Client: An aspartate sits in a loop of my target, a thiol reductase thioredoxin from Bacteroidota, with arginines from a 63-residue minibinder reaching toward it.

The target sequence is: MTEVPDSKTIVTPEMVKEYPAAMLYFYNDSCAPCVALKPKIYNLVEQAFPEVEQFYYNAVKNQRLSADYGVYSSPVFIFFFDGKEVFRGNNYVSLDELKQRIGRLYDIMFS

The starting binder is: HPERRRRLMRAFRSTTRNMEAARGRYLRKAGDGSVPPGEVRAAYLEWILLERKAMRLLAALQQ

The two are predicted to dock like this:
């Protein structure tokens, strides 16, 4: 069983500022790249960036929230440090690129 | 707690130095029209996150 459950907390753009570090992942069930990327993102963040709070949302079920973050396709992941969006990407972003892009900022925040 | 204060002061001075260096890198990249916008934004974020960290350390020293 490897499914990452959807988040019960709706984190609006105003609320995301209350987290030192957060990642939001938007997907839909008919999106094969979303299904493939989701567990890889989860494991990467858990292993490399454990201070990042992870939030997962089905975009079809959360259309208002997706629009509030400017998310109009799937998959999209978005990282926030100190309430600032520092990176967003999709299934074409390699996990090595993701680690490189946010790793320095994460170290600033938490080391 | 003198040792706590000394540790915070060292962290504050180090973070401030790093922030000033990051500000310099950002300004050089922002002034260079050939630097990709994403790289300029990354440098900006590094500077701003260091600034916010320095302010948190300063607030802790004032406790």
């Amino acid at each position: 069983m490897t499914e990452v459950p959807d988040s019960k907390t709706i984190v609006t753009p105003e609320m995301v500022k209350e987290y030192p570090a957060a990642m939001l992942y938007f997907y839909n069930d008919s999106c094969a790249p979303c299904v493939a990327l989701k567990p890889k993102i989860y494991n990467l963040v858990e292993q490399a960036f454990p201070e990042v709070e992870q939030f997962y949302y089905n975009a079809v079920k959360n259309q208002r929230l997706s629009a509030d973050y400017g998310v109009y396709s799937s998959p999209v992941f978005i990282f926030f440090f100190d309430g600032k969006e520092v990176f967003r990407g999709n299934n074409y972003v390699s996990l090595d690129e993701l680690k490189q892009r946010i790793g320095r900022l994460y170290d600033i925040m938490f080391s | 707690h003198p040792e706590r204060r000394r540790r915070l002061m060292r962290a504050f001075r180090s973070t401030t130095r790093n922030m000033e260096a990051a500000r310099g890198r950002y300004l050089r990249k922002a002034g260079d029209g050939s630097v990709p916008p994403g790289e300029v934004r990354a440098a900006y974020l590094e500077w701003i996150l260091l600034e916010r960290k320095a302010m948190r350390l300063l607030a802790a020293l004032q406790q």

How do they fit together?

Consultant: All the structures and binding effects here are computed, not measured. That aspartate is target D82, and it forms salt bridges with R52 and R56 on the binder's second helix. Along the same helix, L45, L49 and L50 cover a hydrophobic patch made of target F81, V86, L105, I108 and M109, while binder E46 pairs with target R104. Each step is compared with the parent, meaning the best design so far.

Client: Briefly, what does R56M do to binding?

Consultant: It is predicted to impair it severely. Methionine keeps much of arginine's length but has no charge to offer target D82, and the variant has no reliable placement on the target. The missing salt bridge is the likely cause. The starting design remains the parent.

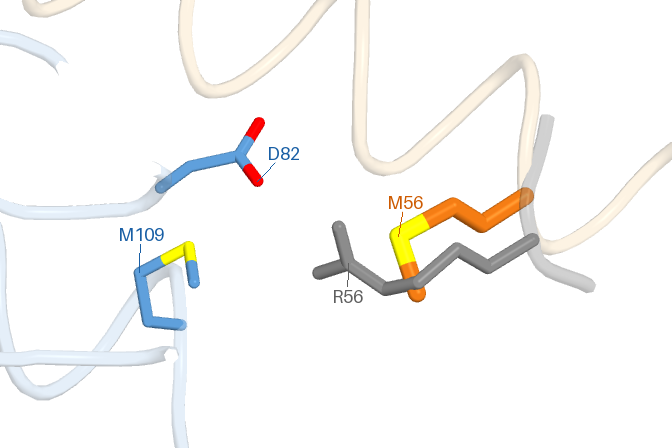
R56M near target D82 and M109, with the old side chain gray, the new one orange and target residues blue. The close-ups each come from a single predicted structure, whose polar contacts are dashed; the text counts only contacts that most of the models share.

Client: Rank L50Y against the parent. Which binds more strongly?

Consultant: The variant, according to the prediction. Both leucine and tyrosine at this second-helix position rest against target I108. The broader ring may cover that side chain better, though the unchanged partner leaves the reason open. L50Y is carried forward.

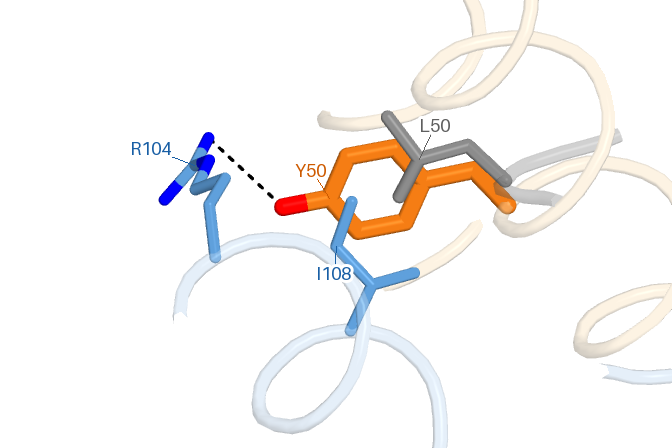
L50Y beside target R104 and I108.

Client: Is the E46F variant a worse binder than the parent?

Consultant: Yes, it is predicted to be far worse. Binder E46 lies against target R104 and I108 and forms a salt bridge with the arginine. With phenylalanine, no dependable complex emerges. It removes the negative charge and adds a rigid ring, and either could be responsible. E46 stays.

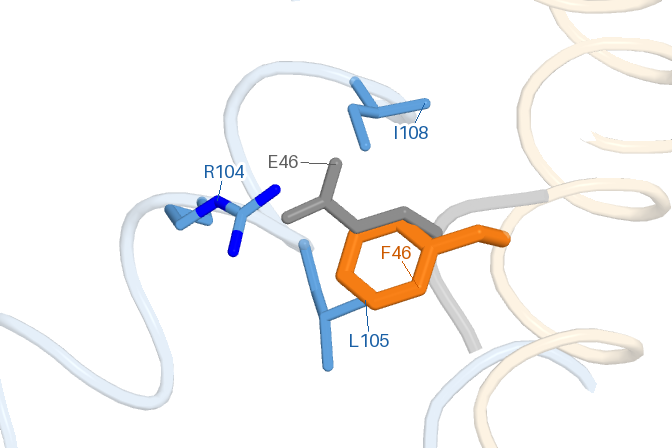
E46F with target R104, L105 and I108.

Client: Does L49Y improve complementarity at the interface?

Consultant: No, modelled binding worsens sharply. Binder L49 nestles among target F81, L105 and M109, in the middle of the hydrophobic patch, whereas the variant's position on the target is uncertain. Tyrosine is probably too bulky for that space, or its hydroxyl too costly to bury. The parent keeps leucine.

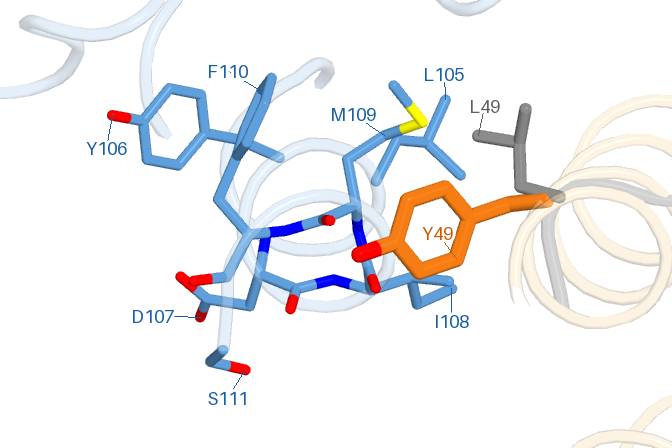
L49Y, laid onto the parent's pose, with target residues L105 through S111.

Client: What do R25M and K53L together do to binding?

Consultant: They greatly impair it in the prediction, leaving no convincing docked arrangement. In the parent, R25 on the first helix sits near the like charge of target R104, and K53 on the second hydrogen-bonds to the backbone of target I108 and S111. Leucine's side chain cannot make those bonds, which is a plausible explanation, but the pair doesn't separate the effects. Neither substitution is kept.

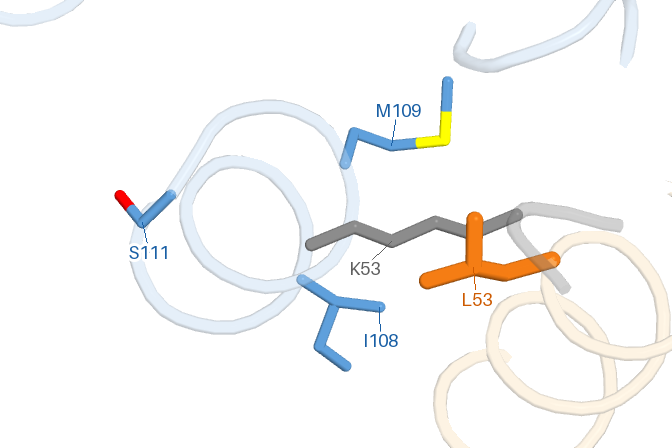
K53L near target I108, M109 and S111.

Client: Which binds more strongly, R56L or the parent?

Consultant: The parent, by a wide predicted margin. Leucine suits a helix, but it cannot form the salt bridge with target D82, and the binder again finds no settled position. As with methionine, a hydrophobic side chain seems a poor replacement for the charge. R56 stays.

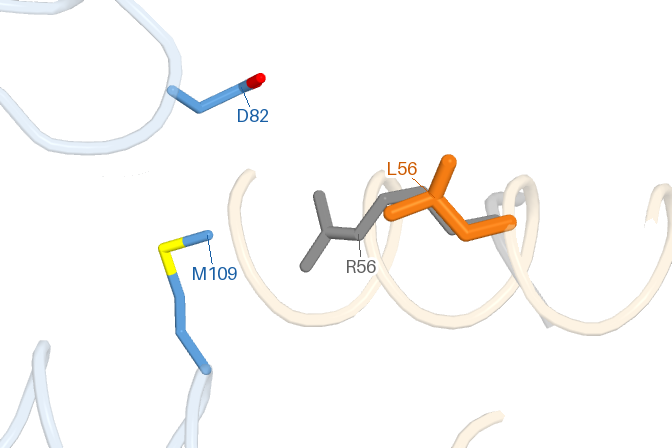
R56L beside target D82 and M109.

Client: Is a variant with Y50V and R52N worse at binding?

Consultant: Yes, it is computed to be much worse. The parent's Y50 leans on target I108, while its R52 lies against target D82, pairing with the charge and hydrogen-bonding to the backbone. Both replacements are shorter, and asparagine is neutral, so either site could lose its hold. The variant can't be placed reliably, and neither substitution can be blamed alone. Both are dropped.

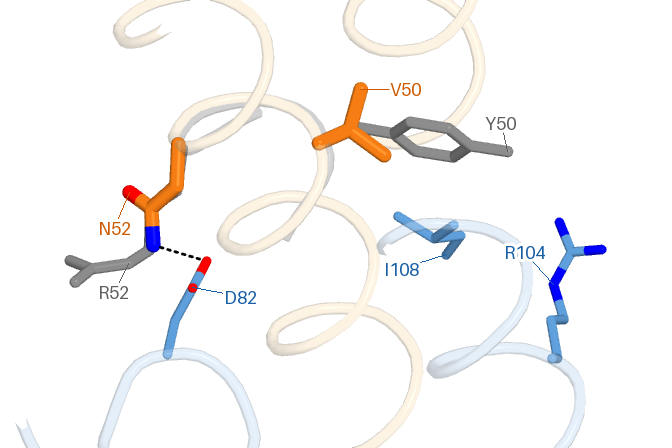
R52N and Y50V with target D82, R104 and I108.

Client: Do L45N and R56D together improve the fit?

Consultant: No, expected binding falls steeply, with no trustworthy bound structure. Asparagine puts a polar group where binder L45 meets hydrophobic target V86 and L105. Aspartate puts a negative charge where binder R56 pairs with target D82. Each looks chemically unfavorable, but their shares are unknown. The parent is unchanged.

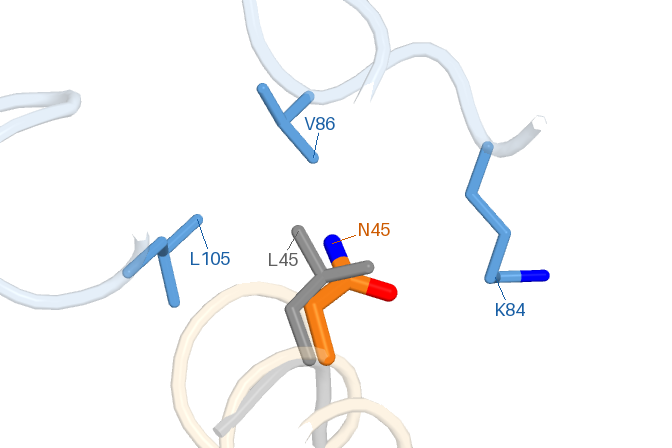
L45N, laid onto the parent's pose, with target K84, V86 and L105.

Client: In short, how does A42F affect binding?

Consultant: It is predicted to improve it greatly. Alanine at this second-helix position makes no consistent contact, while phenylalanine reaches target R101, R104 and L105. Arginines have hydrocarbon stems and flat charged ends that can lie against an aromatic ring, so the gain probably comes from covering them and the neighboring leucine. A42F joins L50Y in the parent.

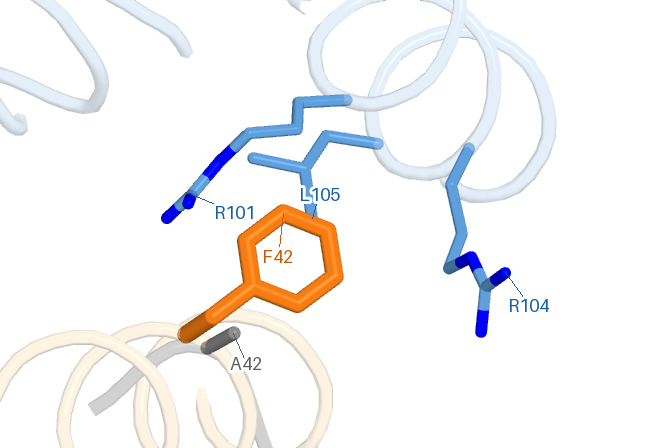
A42F with target R101, R104 and L105.

Client: How does G38D with R52G rank against the parent?

Consultant: The variant appears stronger in the prediction. Binder G38, on the second helix, only grazes target R101, whereas aspartate forms a salt bridge with it. In this parent, R52 rests on target D82 without a salt bridge and sits near the like charge of target K84. Glycine gives up most of that contact but removes the possible repulsion. Either substitution could supply the gain, and both are carried forward.

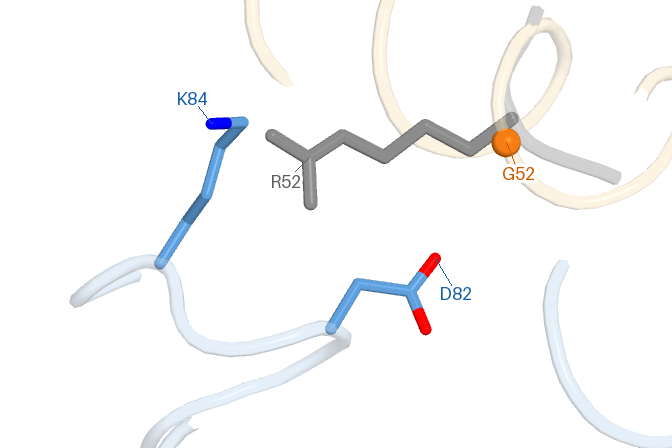
R52G near target D82 and K84.

Client: Is binding worse with E46D and I48E?

Consultant: Yes, far worse, as modelled. Binder D46 still touches target R104 and I108 and keeps the salt bridge, and binder E48 lies against target K84 as the isoleucine does. The losses appear nearby: binder F42 no longer rests on R104, and binder Y50 loses the hydrogen bond it makes to R104 in the parent. The shorter acid may draw that arginine out of position, although I48E could also contribute. Neither is kept.

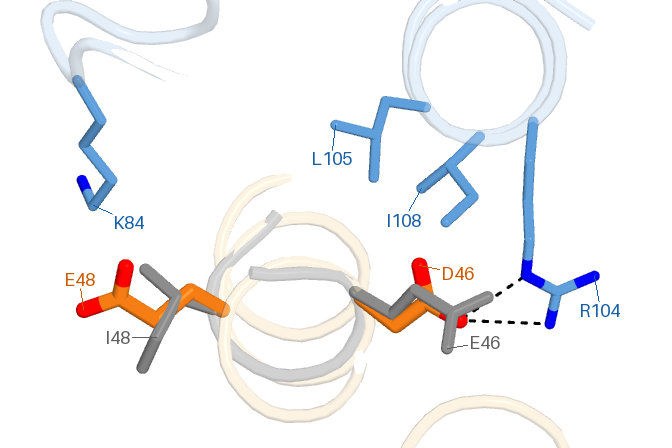
E46D and I48E with target K84, R104, L105 and I108.

Client: Does R56Y make the interface more complementary?

Consultant: No, predicted binding worsens. Tyrosine makes no lasting contact in place of the salt bridge with target D82, and binder L49 loses touch with D82 as well. That suggests the arginine helps hold this loop against the binder. R56 is retained.

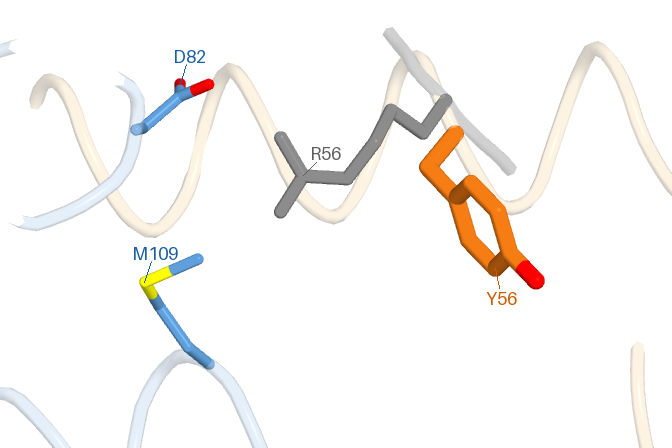
R56Y near target D82 and M109.

Client: And the effect of Y50K on binding?

Consultant: A large predicted loss. Lysine still lies against target I108, but tyrosine's hydrogen bond to target R104 disappears, as does the bond from binder K53 to the I108 backbone. A positive charge may also be unwelcome so near R104. Y50 stays.

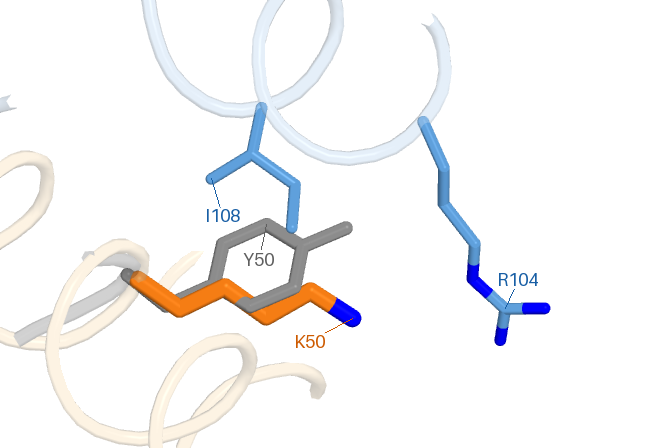
Y50K beside target R104 and I108.

Client: Between R25K and the parent, which binds more strongly?

Consultant: Neither; they look equivalent in the prediction. Binder R25 is close to the like charge of target R104, while lysine has no regular contact with the target. That proximity apparently costs little. The parent keeps R25.

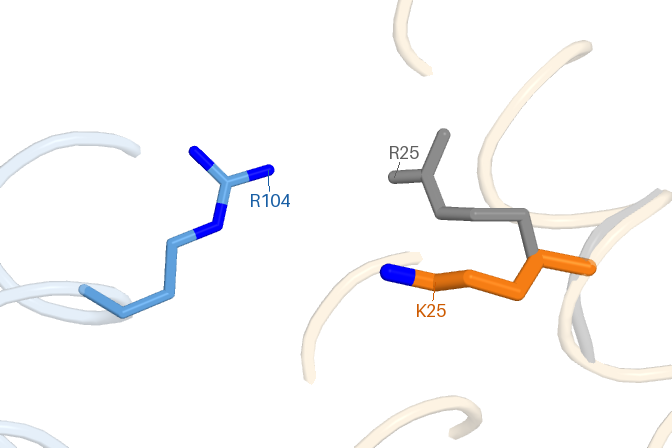
R25K with target R104.

Client: Is R56V worse at binding than the parent?

Consultant: Yes, it is expected to be worse. Valine is short and neutral and doesn't engage the target. As with tyrosine, target D82 loses both its salt bridge and its contact with binder L49. The drop is milder than with methionine or leucine, perhaps because this parent has more support elsewhere. R56 remains.

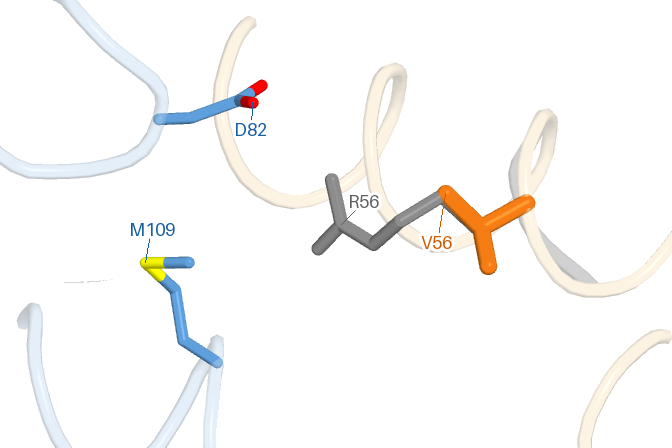
R56V beside target D82 and M109.

Client: Does R41E improve complementarity?

Consultant: No, computed binding is about the same. Binder R41, on the second helix, hydrogen-bonds to the backbone of E85 in a target strand, and glutamate finds no steady partner. Since even a charge reversal is tolerated, that bond seems to contribute little. The substitution is not carried forward.

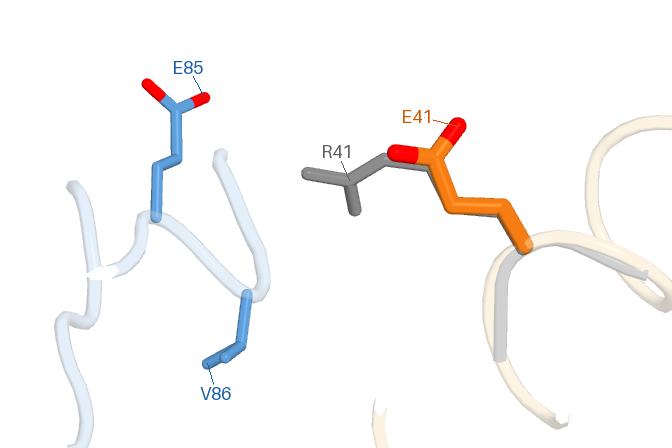
R41E near target E85 and V86.

Client: Briefly, R56K and binding?

Consultant: No appreciable effect is predicted. Lysine preserves the salt bridge with target D82. Set beside the losses with methionine, leucine, tyrosine and valine, this suggests the position needs a positive charge on a long side chain, and either basic residue will serve. With no gain, R56 stays.

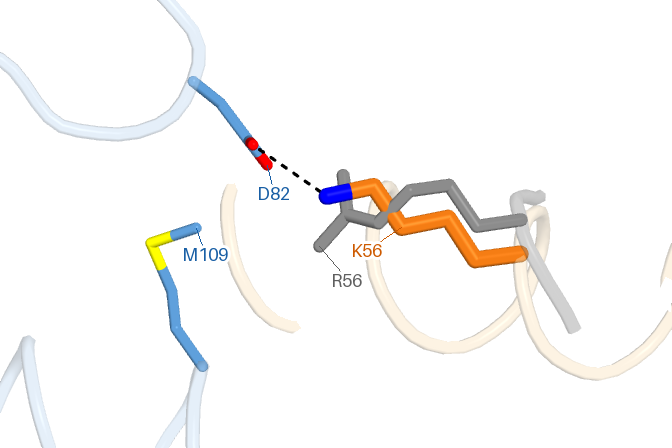
R56K with target D82 and M109.

Client: Where does E20L rank against the parent?

Consultant: About level in predicted binding. Position 20 is on the binder's first helix, and neither glutamate nor leucine there makes sustained contact with the target, which probably explains the indifference. The parent keeps E20.

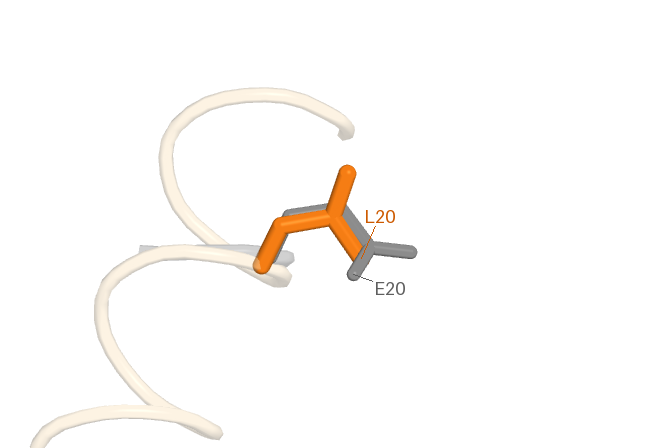
E20L, with no target residue close enough to be drawn.

Client: Does the Y50R variant bind less well than the parent?

Consultant: Yes, it is predicted to be worse. Arginine keeps the contact with target I108 but loses the hydrogen bond to target R104. Binder R25 also ceases to sit near R104, which evidently doesn't compensate. Leucine, lysine and arginine all reach I108 yet rank below tyrosine, so its ring and hydroxyl seem to offer something more. Y50 is kept.

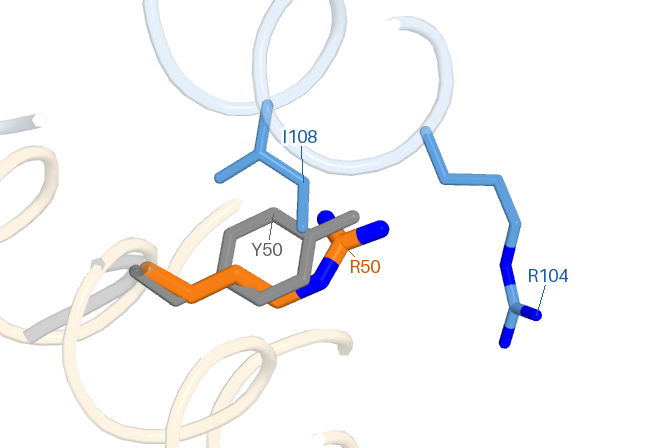
Y50R near target R104 and I108.

Client: Which design ranks best overall?

Consultant: The one carrying G38D, A42F, L50Y and R52G. It is predicted to bind far better than the starting design, and its interface is modelled with confidence.

Its sequence is: HPERRRRLMRAFRSTTRNMEAARGRYLRKAGDGSVPPDEVRFAYLEWILYEGKAMRLLAALQQ

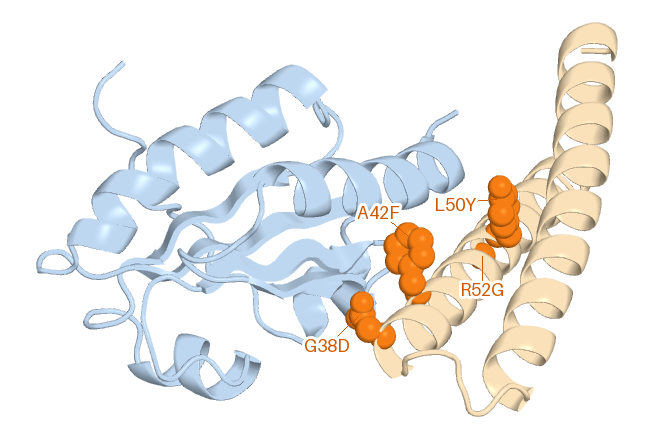
The whole final complex, with the target pale blue, the binder pale orange and the side chains that differ from the start as orange spheres.

Client: So what does this target want from a binder?

Consultant: The predictions favor a helix with a hydrophobic center and matched charges around it. Binder L49 sits among target F81, L105 and M109, with binder L45 nearby on target V86. Aromatic rings help at particular places: phenylalanine at 42, against target R101, R104 and L105, gives the largest predicted gain, and tyrosine at 50 covers target I108 while hydrogen-bonding to R104.

Around that center, they favor arginine or lysine at 56 for target D82, and glutamate at 46 for target R104. Aspartate at 38, facing target R101, is favored together with glycine at 52. Binder K53, which bonds to the backbone at the target's end, looks worth keeping, as do L45 and I48, but the evidence for these comes only from paired substitutions.

The predictions argue against a neutral side chain at 56, a positive one at 50, tyrosine at 49, phenylalanine at 46, and E46D combined with I48E. The single substitutions at binder positions 20, 25 and 41 make little predicted difference, so those positions appear to offer the most freedom.